# Mutating a nanobody against a bacterial endonuclease/exonuclease/phosphatase domain protein

The nanobody covers a patch of helical surface and neighbouring loops on its target, a bacterial endonuclease/exonuclease/phosphatase domain-containing protein. The patch mixes charged side chains with small nonpolar spots. All structures and binding changes described here are computational predictions rather than experimental observations.

Target sequence: MKLLTLNTHSLIIPEHEAKREIFVDFIAKEQPEVFALQEVNQTASAPLLGEVPAGYYPCPGNNVPLKADNHAAAVAKMLAQRGIHYDWSWLPAKIGYDIYDEGAAVFSRTPITAAENLLLSKSDDYSCWKTRRTLGICAGDVWYYTVHLGWWKDEVEPFAPQWETLSRAAGAKKTAFLLGDFNSEADVRGEGYDLVLRSGWQDTYRLAQERDEGYTVVQAIDGWRDAPDAEAKKRIDQIWCSKAVPVKSSRVVFNGLREPQVSDHAGVLIEL

Starting nanobody: EVQLVESGGGLVQAGGSLRLSCVASGITLDGRLLAWYRQPPGNERDWVATIYKSLIQYADSVKGRFTVSRDNAKNTLYLQMNSLEPEDTATYYCWDIKARIWGQGTLVTVSS

Predicted starting complex, target first:
Amino acid sequence: MKLLTLNTHSLIIPEHEAKREIFVDFIAKEQPEVFALQEVNQTASAPLLGEVPAGYYPCPGNNVPLKADNHAAAVAKMLAQRGIHYDWSWLPAKIGYDIYDEGAAVFSRTPITAAENLLLSKSDDYSCWKTRRTLGICAGDVWYYTVHLGWWKDEVEPFAPQWETLSRAAGAKKTAFLLGDFNSEADVRGEGYDLVLRSGWQDTYRLAQERDEGYTVVQAIDGWRDAPDAEAKKRIDQIWCSKAVPVKSSRVVFNGLREPQVSDHAGVLIEL
Amino acid sequence: EVQLVESGGGLVQAGGSLRLSCVASGITLDGRLLAWYRQPPGNERDWVATIYKSLIQYADSVKGRFTVSRDNAKNTLYLQMNSLEPEDTATYYCWDIKARIWGQGTLVTVSS
């Protein structure tokens, strides 16, 4: 069983259509049971999507219609054109870069039976770029959350309250996986990574029998450019489980080693 | 019908060079998303390089040694391989991601 996460930086990244094709080709080959995407955008002013790709599961409280250039819808359609079915859901939280409905998605080969919409930020203002939500889906009695958390030192929307909200909701499930961009560096002590670990969650990277160096960011990206260590390698994209499980491997994907870069983040692929 | 035909493989000593060609018919390569893959004996196909317009990416294992180029007039994709190592021994394939077509491959053997 394989799980994958990627902060896609979709529609914003140069040559995004070609990079989406590279991503879909990889998914078609590896066929992870579940994959979670962050920064899953659509142009807010784009025309409505005509035909919704099969397997779409509407998230409760999502009143934003799918647009013709929705990145998650494009991925679902391209997989279907290859004869590969995924159930999928998409949840926007805000306007990103002034022109996008910025959201997150979860895709599952096992049918989705429920979905959850969690407001993580103090702000629920859709026009506020610091507004954050998480989407969770239930498949095969397991919950999977696509995660995009704020920074530890953010004075307006700090990491800790957002984490506590997510941890409470996801921790109430029998079994949950958190897949995404935690914006907390795994090698920094006393910040968000340690808070997640201290909350009793299990880092699948640390559980893995085989793992690489784990770095998902190797150059400055948006949100980090003003930091003294902006160019330092970071492991901020992570997969956590609510309980210890056997993990065969954890590998960074789309970092130029075995797969081309398709985002300003690399992804994480685990095998259970 | 779309076809990709690789050529230019052969036996070469470590430190040597080869240039592989991939000739397309039935499609125009200009503006297409194309890749080189290689399959070492008894292994899966590994990504080598990708080209899309001016965007070119290399696997870290070949970066600085291999160069992808395209000649649109000849409808041909090239892979220039320099400083070859025994670990580069593989059958090399050109891949059109959108057409989902592999060529037949061309064998490169690097002796020590």
């Amino acid at each position: 069983m394989k799980l994958l996460t990627l902060n896609t930086h979709s529609l914003i990244i140069p040559e995004h259509e070609a990079k989406r094709e590279i991503f879909v080709d990889f998914i078609a080959k590896e066929q992870p049971e579940v994959f979670a995407l962050q920064e899953v955008n659509q142009t807010a002013s784009a025309p409505l999507l005509g035909e919704v790709p099969a397997g779409y599961y509407p998230c409760p409280g999502n009143n934003v219609p799918l647009k013709a250039d929705n990145h998650a819808a494009a991925v679902a359609k391209m997989l279907a054109q290859r004869g590969i079915h995924y159930d999928w859901s998409w949840l926007p939280a805000k306007i990103g870069y002034d022109i996008y409905d910025e959201g997150a998605a979860v895709f599952s080969r096992t049918p989705i039976t429920a979905a959850e919409n969690l407001l993580l930020s103090k702000s629920d203002d859709y026009s506020c770029w610091k507004t954050r939500r998480t989407l969770g889906i239930c498949a095969g009695d397991v919950w999977y959350y696509t995660v995009h958390l704020g920074w530890w030192k953010d004075e307006v929307e700090p990491f800790a309250p957002q984490w506590e909200t997510l941890s409470r909701a996801a921790g109430a499930k029998k079994t949950a996986f958190l897949l995404g961009d935690f914006n907390s560096e795994a090698d920094v002590r006393g910040e968000g990574y340690d808070l997640v670990l201290r909350s009793g969650w299990q880092d699948t990277y640390r559980l893995a029998q085989e793992r690489d160096e784990g770095y998902t960011v190797v150059q400055a990206i948006d949100g980090w450019r003003d930091a003294p260590d902006a160019e330092a390698k970071k492991r901020i994209d992570q997969i956590w489980c609510s309980k210890a499980v056997p993990v065969k491997s954890s590998r960074v994907v789309f970092n130029g080693l075995r797969e081309p870069q398709v985002s300003d983040h690399a992804g994480v692929l685990i095998e259970l | 019908e779309v076809q990709l035909v690789e050529s230019g493989g052969g036996l070469v000593q470590a430190g040597g060079s080869l240039r592989l060609s991939c000739v397309a018919s039935g499609i125009t390569l200009d503006g297409r998303l194309l890749a080189w893959y290689r399959q070492p004996p008894g292994n899966e196909r590994d990504w080598v390089a990708t080209i899309y317009k001016s965007l070119i990416q290399y696997a870290d294992s070949v970066k600085g040694r291999f160069t992808v180029s395209r000649d649109n007039a000849k409808n041909t994709l090239y892979l220039q391989m320099n400083s070859l190592e025994p670990e580069d021994t593989a059958t090399y394939y050109c891949w059109d991601i959108k057409a989902r077509i592999w060529g037949q491959g061309t064998l490169v053997t690097v002796s020590s």

On the target, the helical part comprises Ala18, Lys19, Glu21, Ile22, Asp25, Lys29 and Arg82, while the loops supply Glu15 and Gly256 through Gln261. Numbering is sequential along each chain and follows no antibody scheme. Every mutation is in the nanobody, and each mutant is compared with the reference, the best design up to that point.

## Gln57→Val and Arg100→Gln

Gln57 in CDR2 rests on target Pro260 and Gln261, hydrogen-bonding to the latter's backbone. Arg100 in CDR3 lies against the like-charged target Arg82. The modelled interface deteriorates sharply. Gln100 still meets Arg82, but Val57 only grazes Pro260 and has no side-chain hydrogen-bonding group, a plausible source of the loss.

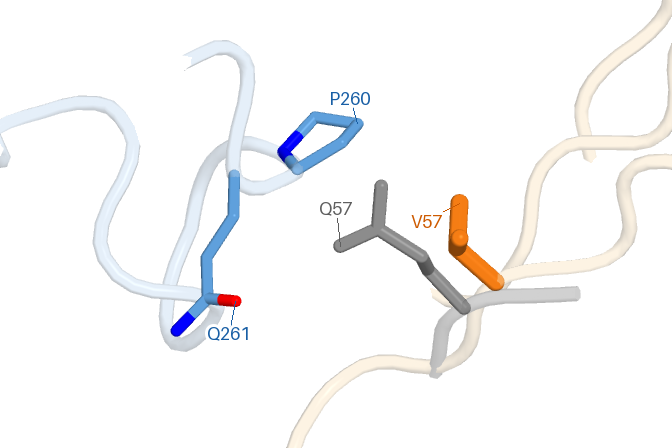
Gln57→Val beside target Pro260 and Gln261, with the old side chain gray, the new one orange and target residues blue. Here and below, any dashes link polar atoms that lie close in one sampled model; some don't hold up in repeat predictions, and the text doesn't count them.

## Gln57→Asn and Ile97→Leu

This mutant shortens Gln57 and reshapes Ile97, a CDR3 residue lying against target Glu21 and Asp25. A large deterioration of the modelled interface follows. No reliable pose emerges, so contacts cannot explain the result or separate the two mutations.

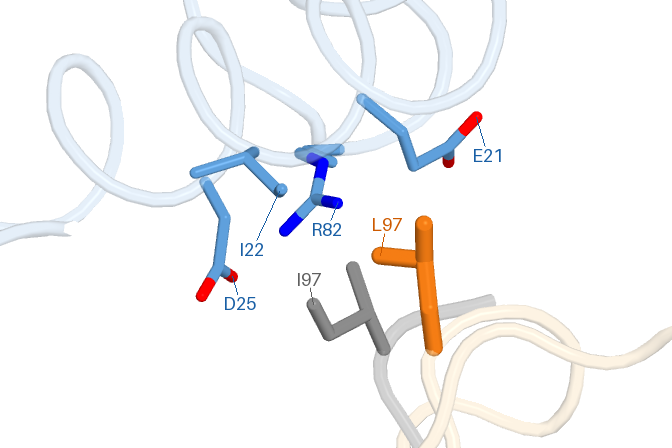
Ile97→Leu laid onto the reference pose, near target Glu21, Ile22, Asp25 and Arg82.

## Leu55→Met and Arg100→Gln

Leu55 in CDR2 touches target Glu15 and Lys19, and Arg100 faces target Arg82. The modelled interface improves, making this mutant the reference. Met55 contacts only Glu15, while Gln100 hydrogen-bonds to Arg82. Relief of charge repulsion is a likely benefit, although neither mutation is tested alone. The result also points to Val57 as the first mutant's liability.

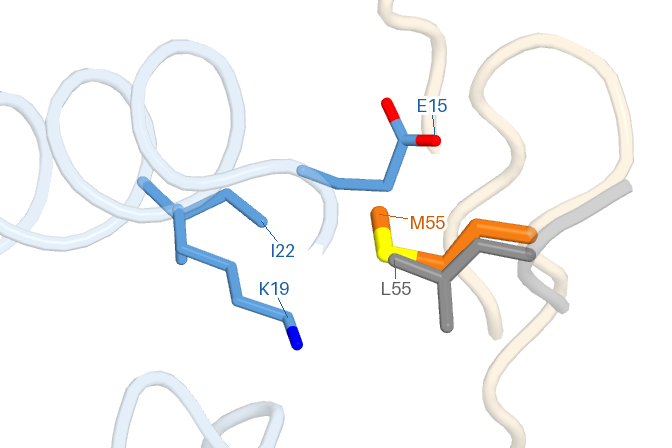
Leu55→Met near target Glu15, Lys19 and Ile22.

## Lys98→His

Lys98 in CDR3 leans on target Glu21. With histidine here, the modelled interface deteriorates. His98 does hydrogen-bond to Glu21, but a mostly neutral ring may be a poor exchange for a flexible, positive side chain beside a carboxylate.

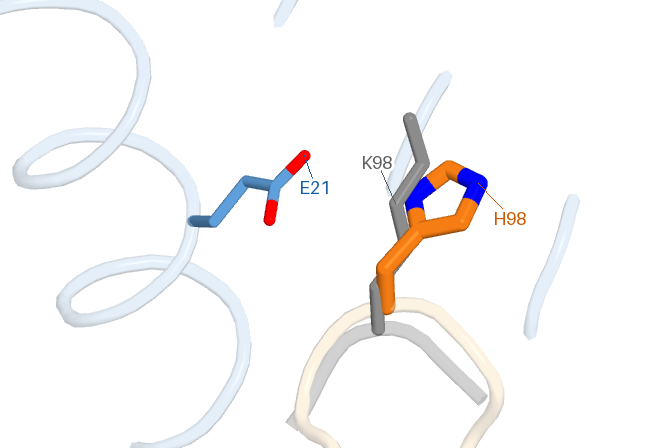
Lys98→His next to target Glu21.

## Tyr52→Asn

The ring of Tyr52 in CDR2 covers target Glu15 and Ala18. Its replacement makes the modelled interface deteriorate severely. Asn52 finds no stable partner, the pose shifts, and nanobody Met55 and Lys98 lose target Glu15 and Glu21, respectively. A ring here probably helps seat the nanobody.

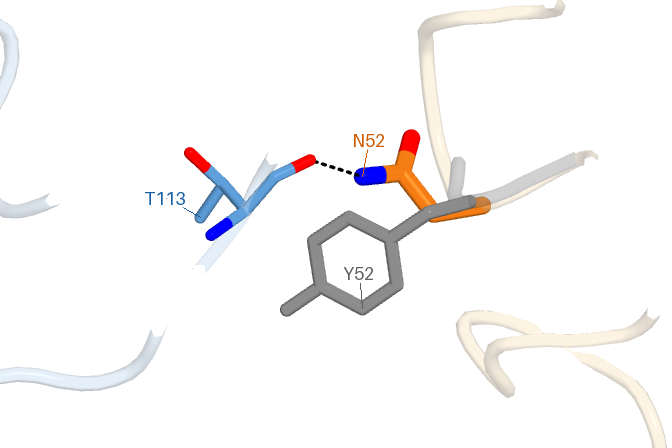
Tyr52→Asn with the old nanobody laid onto the new pose and target Thr113 drawn.

## Trp95→Tyr

Trp95 in CDR3 contacts and hydrogen-bonds to target Asp25. The modelled interface improves, and Tyr95 is carried forward. It makes the same interactions, while nanobody Gln57 loses its packing against target Gln261, so the contacts do not account for the gain. The smaller ring may present its hydrogen-bond donor more comfortably.

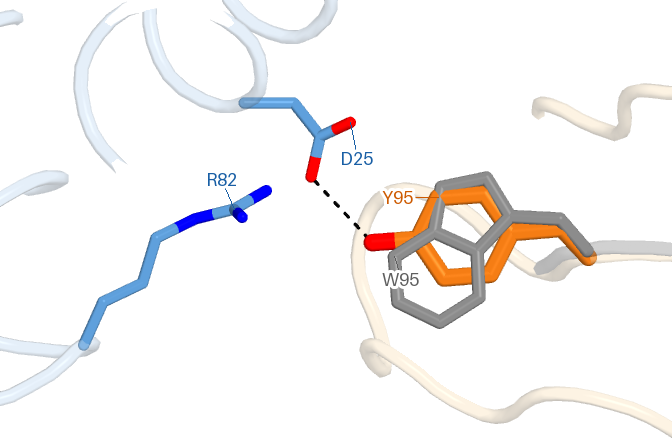
Trp95→Tyr beside target Asp25 and Arg82.

## Thr50→Ile and Tyr52→His

In CDR2, Thr50 scarcely reaches target Ile22 and Pro260, and Tyr52 sits on target Glu15 and Ala18. Together the mutations improve the modelled interface, and both enter the reference. Ile50 fits against Ile22 and Pro260, while His52 keeps a ring on Ala18 and hydrogen-bonds to Glu15. Nanobody Met55 also picks up target Lys19, and Gln57 regains target Gln261. Added nonpolar burial and the new bond could each contribute.

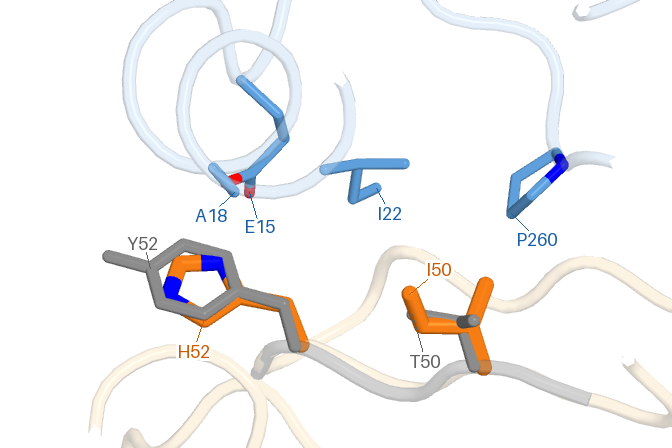
Thr50→Ile and Tyr52→His among target Glu15, Ala18, Ile22 and Pro260.

## Met55→Tyr and Tyr95→Trp

Met55 spans target Glu15 and Lys19, and Tyr95 hydrogen-bonds to target Asp25. The modelled interface deteriorates greatly. Tyr55 keeps both neighbours, but Trp95 hardly reaches Asp25. Nanobody Leu33 loses target Ile22 and Ile97 loses target Glu21, suggesting that the added bulk disturbs the fit. New hydrogen bonds, from nanobody Trp47 to the target Leu257 backbone and from Gln100 to Asp25, do not compensate.

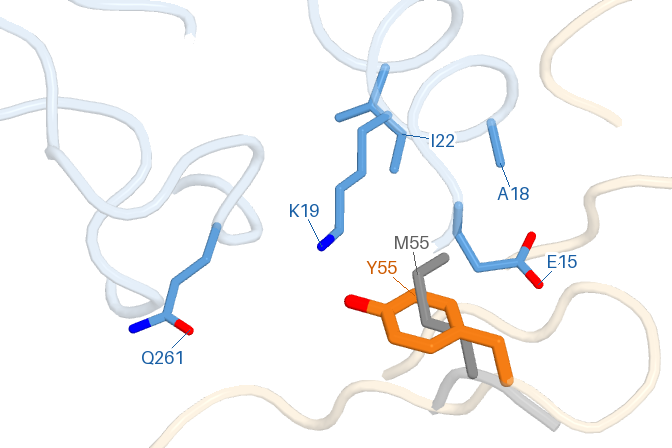
Met55→Tyr near target Glu15, Ala18, Lys19, Ile22 and Gln261.

## Leu33→Val and Tyr95→Phe

Leu33 in CDR1 nestles among target Ala18, Glu21 and Ile22, while Tyr95 offers its hydroxyl to target Asp25. Trimming both makes the modelled interface deteriorate. Val33 misses Glu21, and Phe95 merely brushes Asp25 and target Lys29. Although nanobody Gln100 now bonds to Asp25, Lys98 loses Glu21 and Ile97 loses a backbone hydrogen bond to target Arg82. Either the shorter reach or the missing hydroxyl could be responsible.

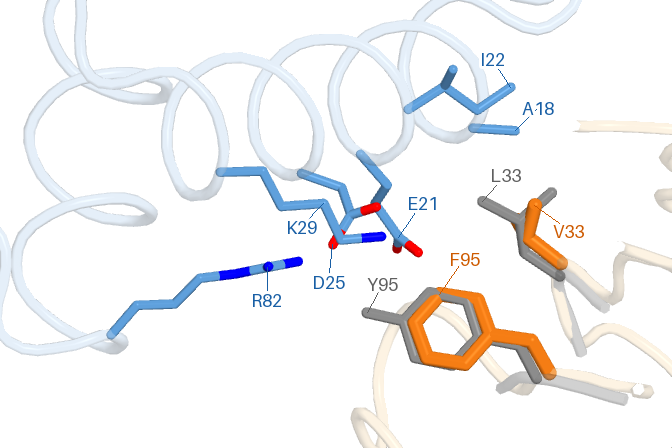
Leu33→Val and Tyr95→Phe with target Ala18, Glu21, Ile22, Asp25, Lys29 and Arg82.

## Tyr58→Phe and Ile97→Ser

Tyr58 in CDR2 just skims target Gly256, whereas Ile97 rests on target Glu21 and Asp25 and has the backbone bond to Arg82. Here the modelled interface deteriorates steeply. Phe58 remains peripheral. Ser97 hydrogen-bonds to both acidic residues, but the Arg82 bond disappears, as does nanobody Lys98's contact with Glu21. Isoleucine's shape may matter more than added polar bonds.

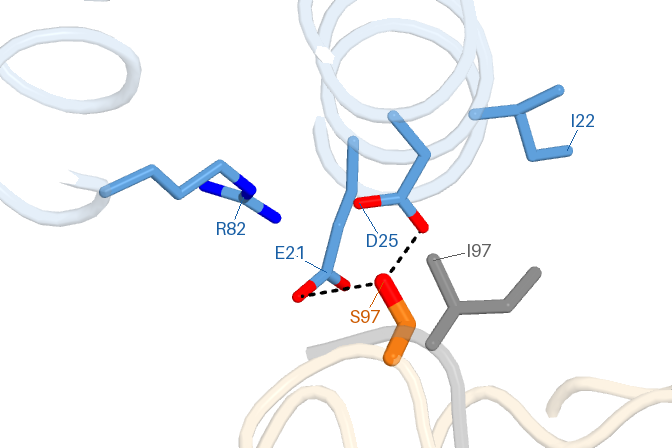
Ile97→Ser near target Glu21, Ile22, Asp25 and Arg82.

## Met55→Asp

Met55 lies across target Glu15 and Lys19. On its replacement by aspartate, the modelled interface deteriorates. Asp55 forms no salt bridge with Lys19 and touches only Glu15, where like charges probably repel.

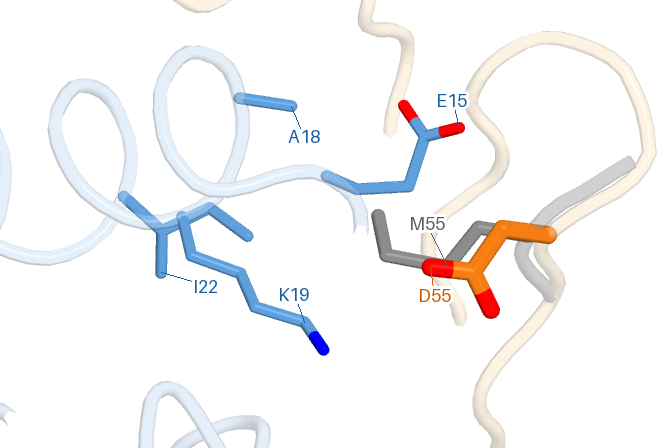
Met55→Asp near target Glu15, Ala18, Lys19 and Ile22.

## Leu33→Tyr and Ala59→Leu

Leu33 sits against target Ala18, Glu21 and Ile22, and Ala59 in CDR2 lightly touches target Gly256 and Leu257. Enlarging both causes a major deterioration in the modelled interface. Crowding is conceivable, but without a dependable pose there are no contacts to confirm it.

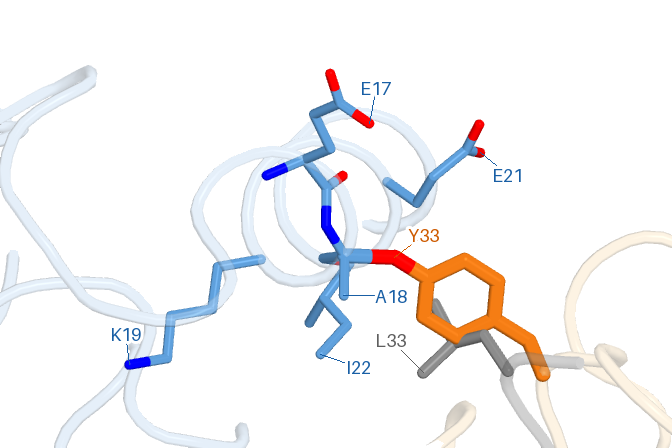
Leu33→Tyr with target Glu17, Ala18, Lys19, Glu21 and Ile22.

## Ala59→Val and Ile97→His

Ala59 borders target Gly256 and Leu257, while Ile97 engages target Glu21, Asp25 and Arg82. The modelled interface deteriorates heavily. Val59 stays marginal, and His97 makes only a hydrogen bond to Asp25. Nanobody Leu33 and Lys98 lose Glu21, and Tyr95 no longer packs against Asp25. Position 97 is the likelier cause, since the disruption centres on its neighbours.

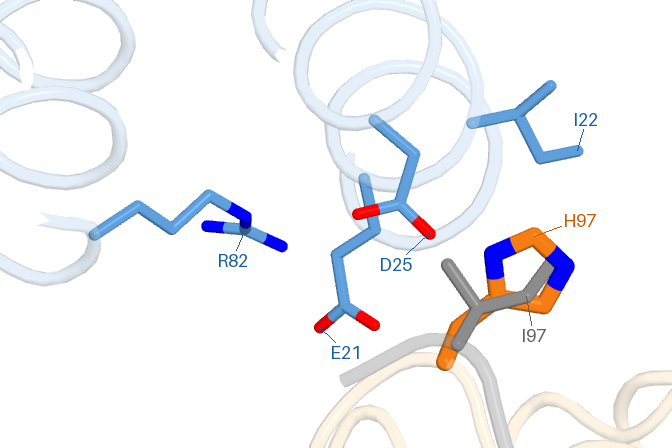
Ile97→His near target Glu21, Ile22, Asp25 and Arg82.

## Leu33→Ile and Gln57→Leu

Leu33 contacts target Ala18, Glu21 and Ile22, and Gln57 bonds to the target Gln261 backbone. In this mutant the modelled interface deteriorates. Ile33 loses Ile22, and Leu57, lacking the amide, only grazes Ile22, Pro260 and Gln261. These losses apparently outweigh a new salt bridge between nanobody Glu44 and target Arg258.

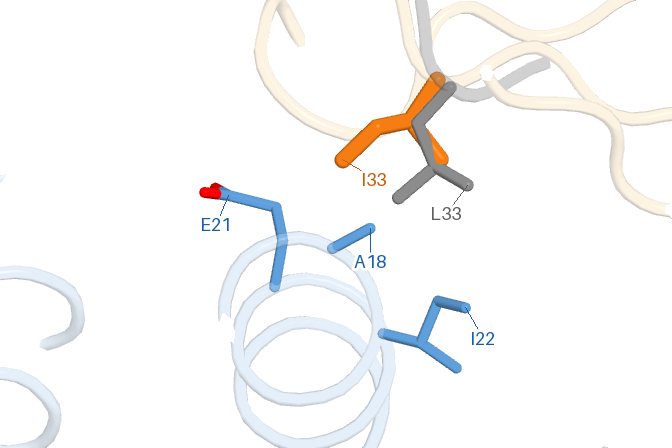
Leu33→Ile beside target Ala18, Glu21 and Ile22.

## What the predictions favor

The best design carries Thr50→Ile, Tyr52→His, Leu55→Met, Trp95→Tyr and Arg100→Gln. Its modelled interface is confidently placed and greatly improved over the start.

Final nanobody: EVQLVESGGGLVQAGGSLRLSCVASGITLDGRLLAWYRQPPGNERDWVAIIHKSMIQYADSVKGRFTVSRDNAKNTLYLQMNSLEPEDTATYYCYDIKAQIWGQGTLVTVSS

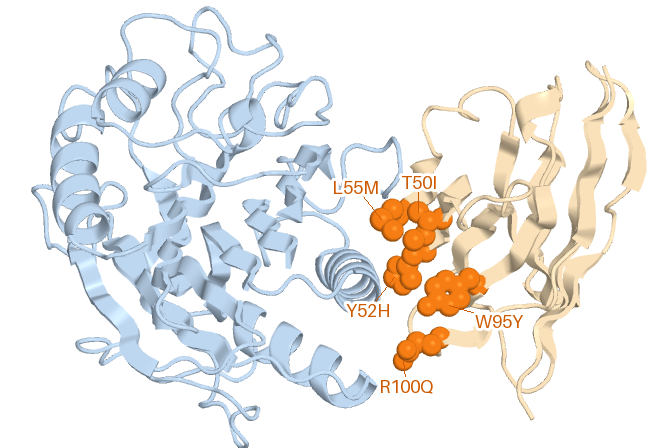
The final complex, with the target pale blue, the nanobody pale orange and the side chains that differ from the start as orange spheres.

Against the target's helical face, the predictions favor closely fitting aliphatic side chains at nanobody positions 33, 50 and 97: leucine, isoleucine and isoleucine, respectively. Around them belong a hydrogen-bonding ring at 52 and an uncharged, flexible chain at 55 for target Glu15, tyrosine at 95 for target Asp25, lysine at 98 for target Glu21, and a neutral amide at 100 beside target Arg82. The target's Gly256–Gln261 loop is held by nanobody Gln57 and by framework Trp47 and Asp60, the last two never varied.

The predictions argue against like charges facing each other, losing the ring at 52, and giving up close packing for an extra hydrogen bond. Every mutant altering position 33, 57 or 97 has a poorer modelled interface, although each carries a second mutation that may share the blame.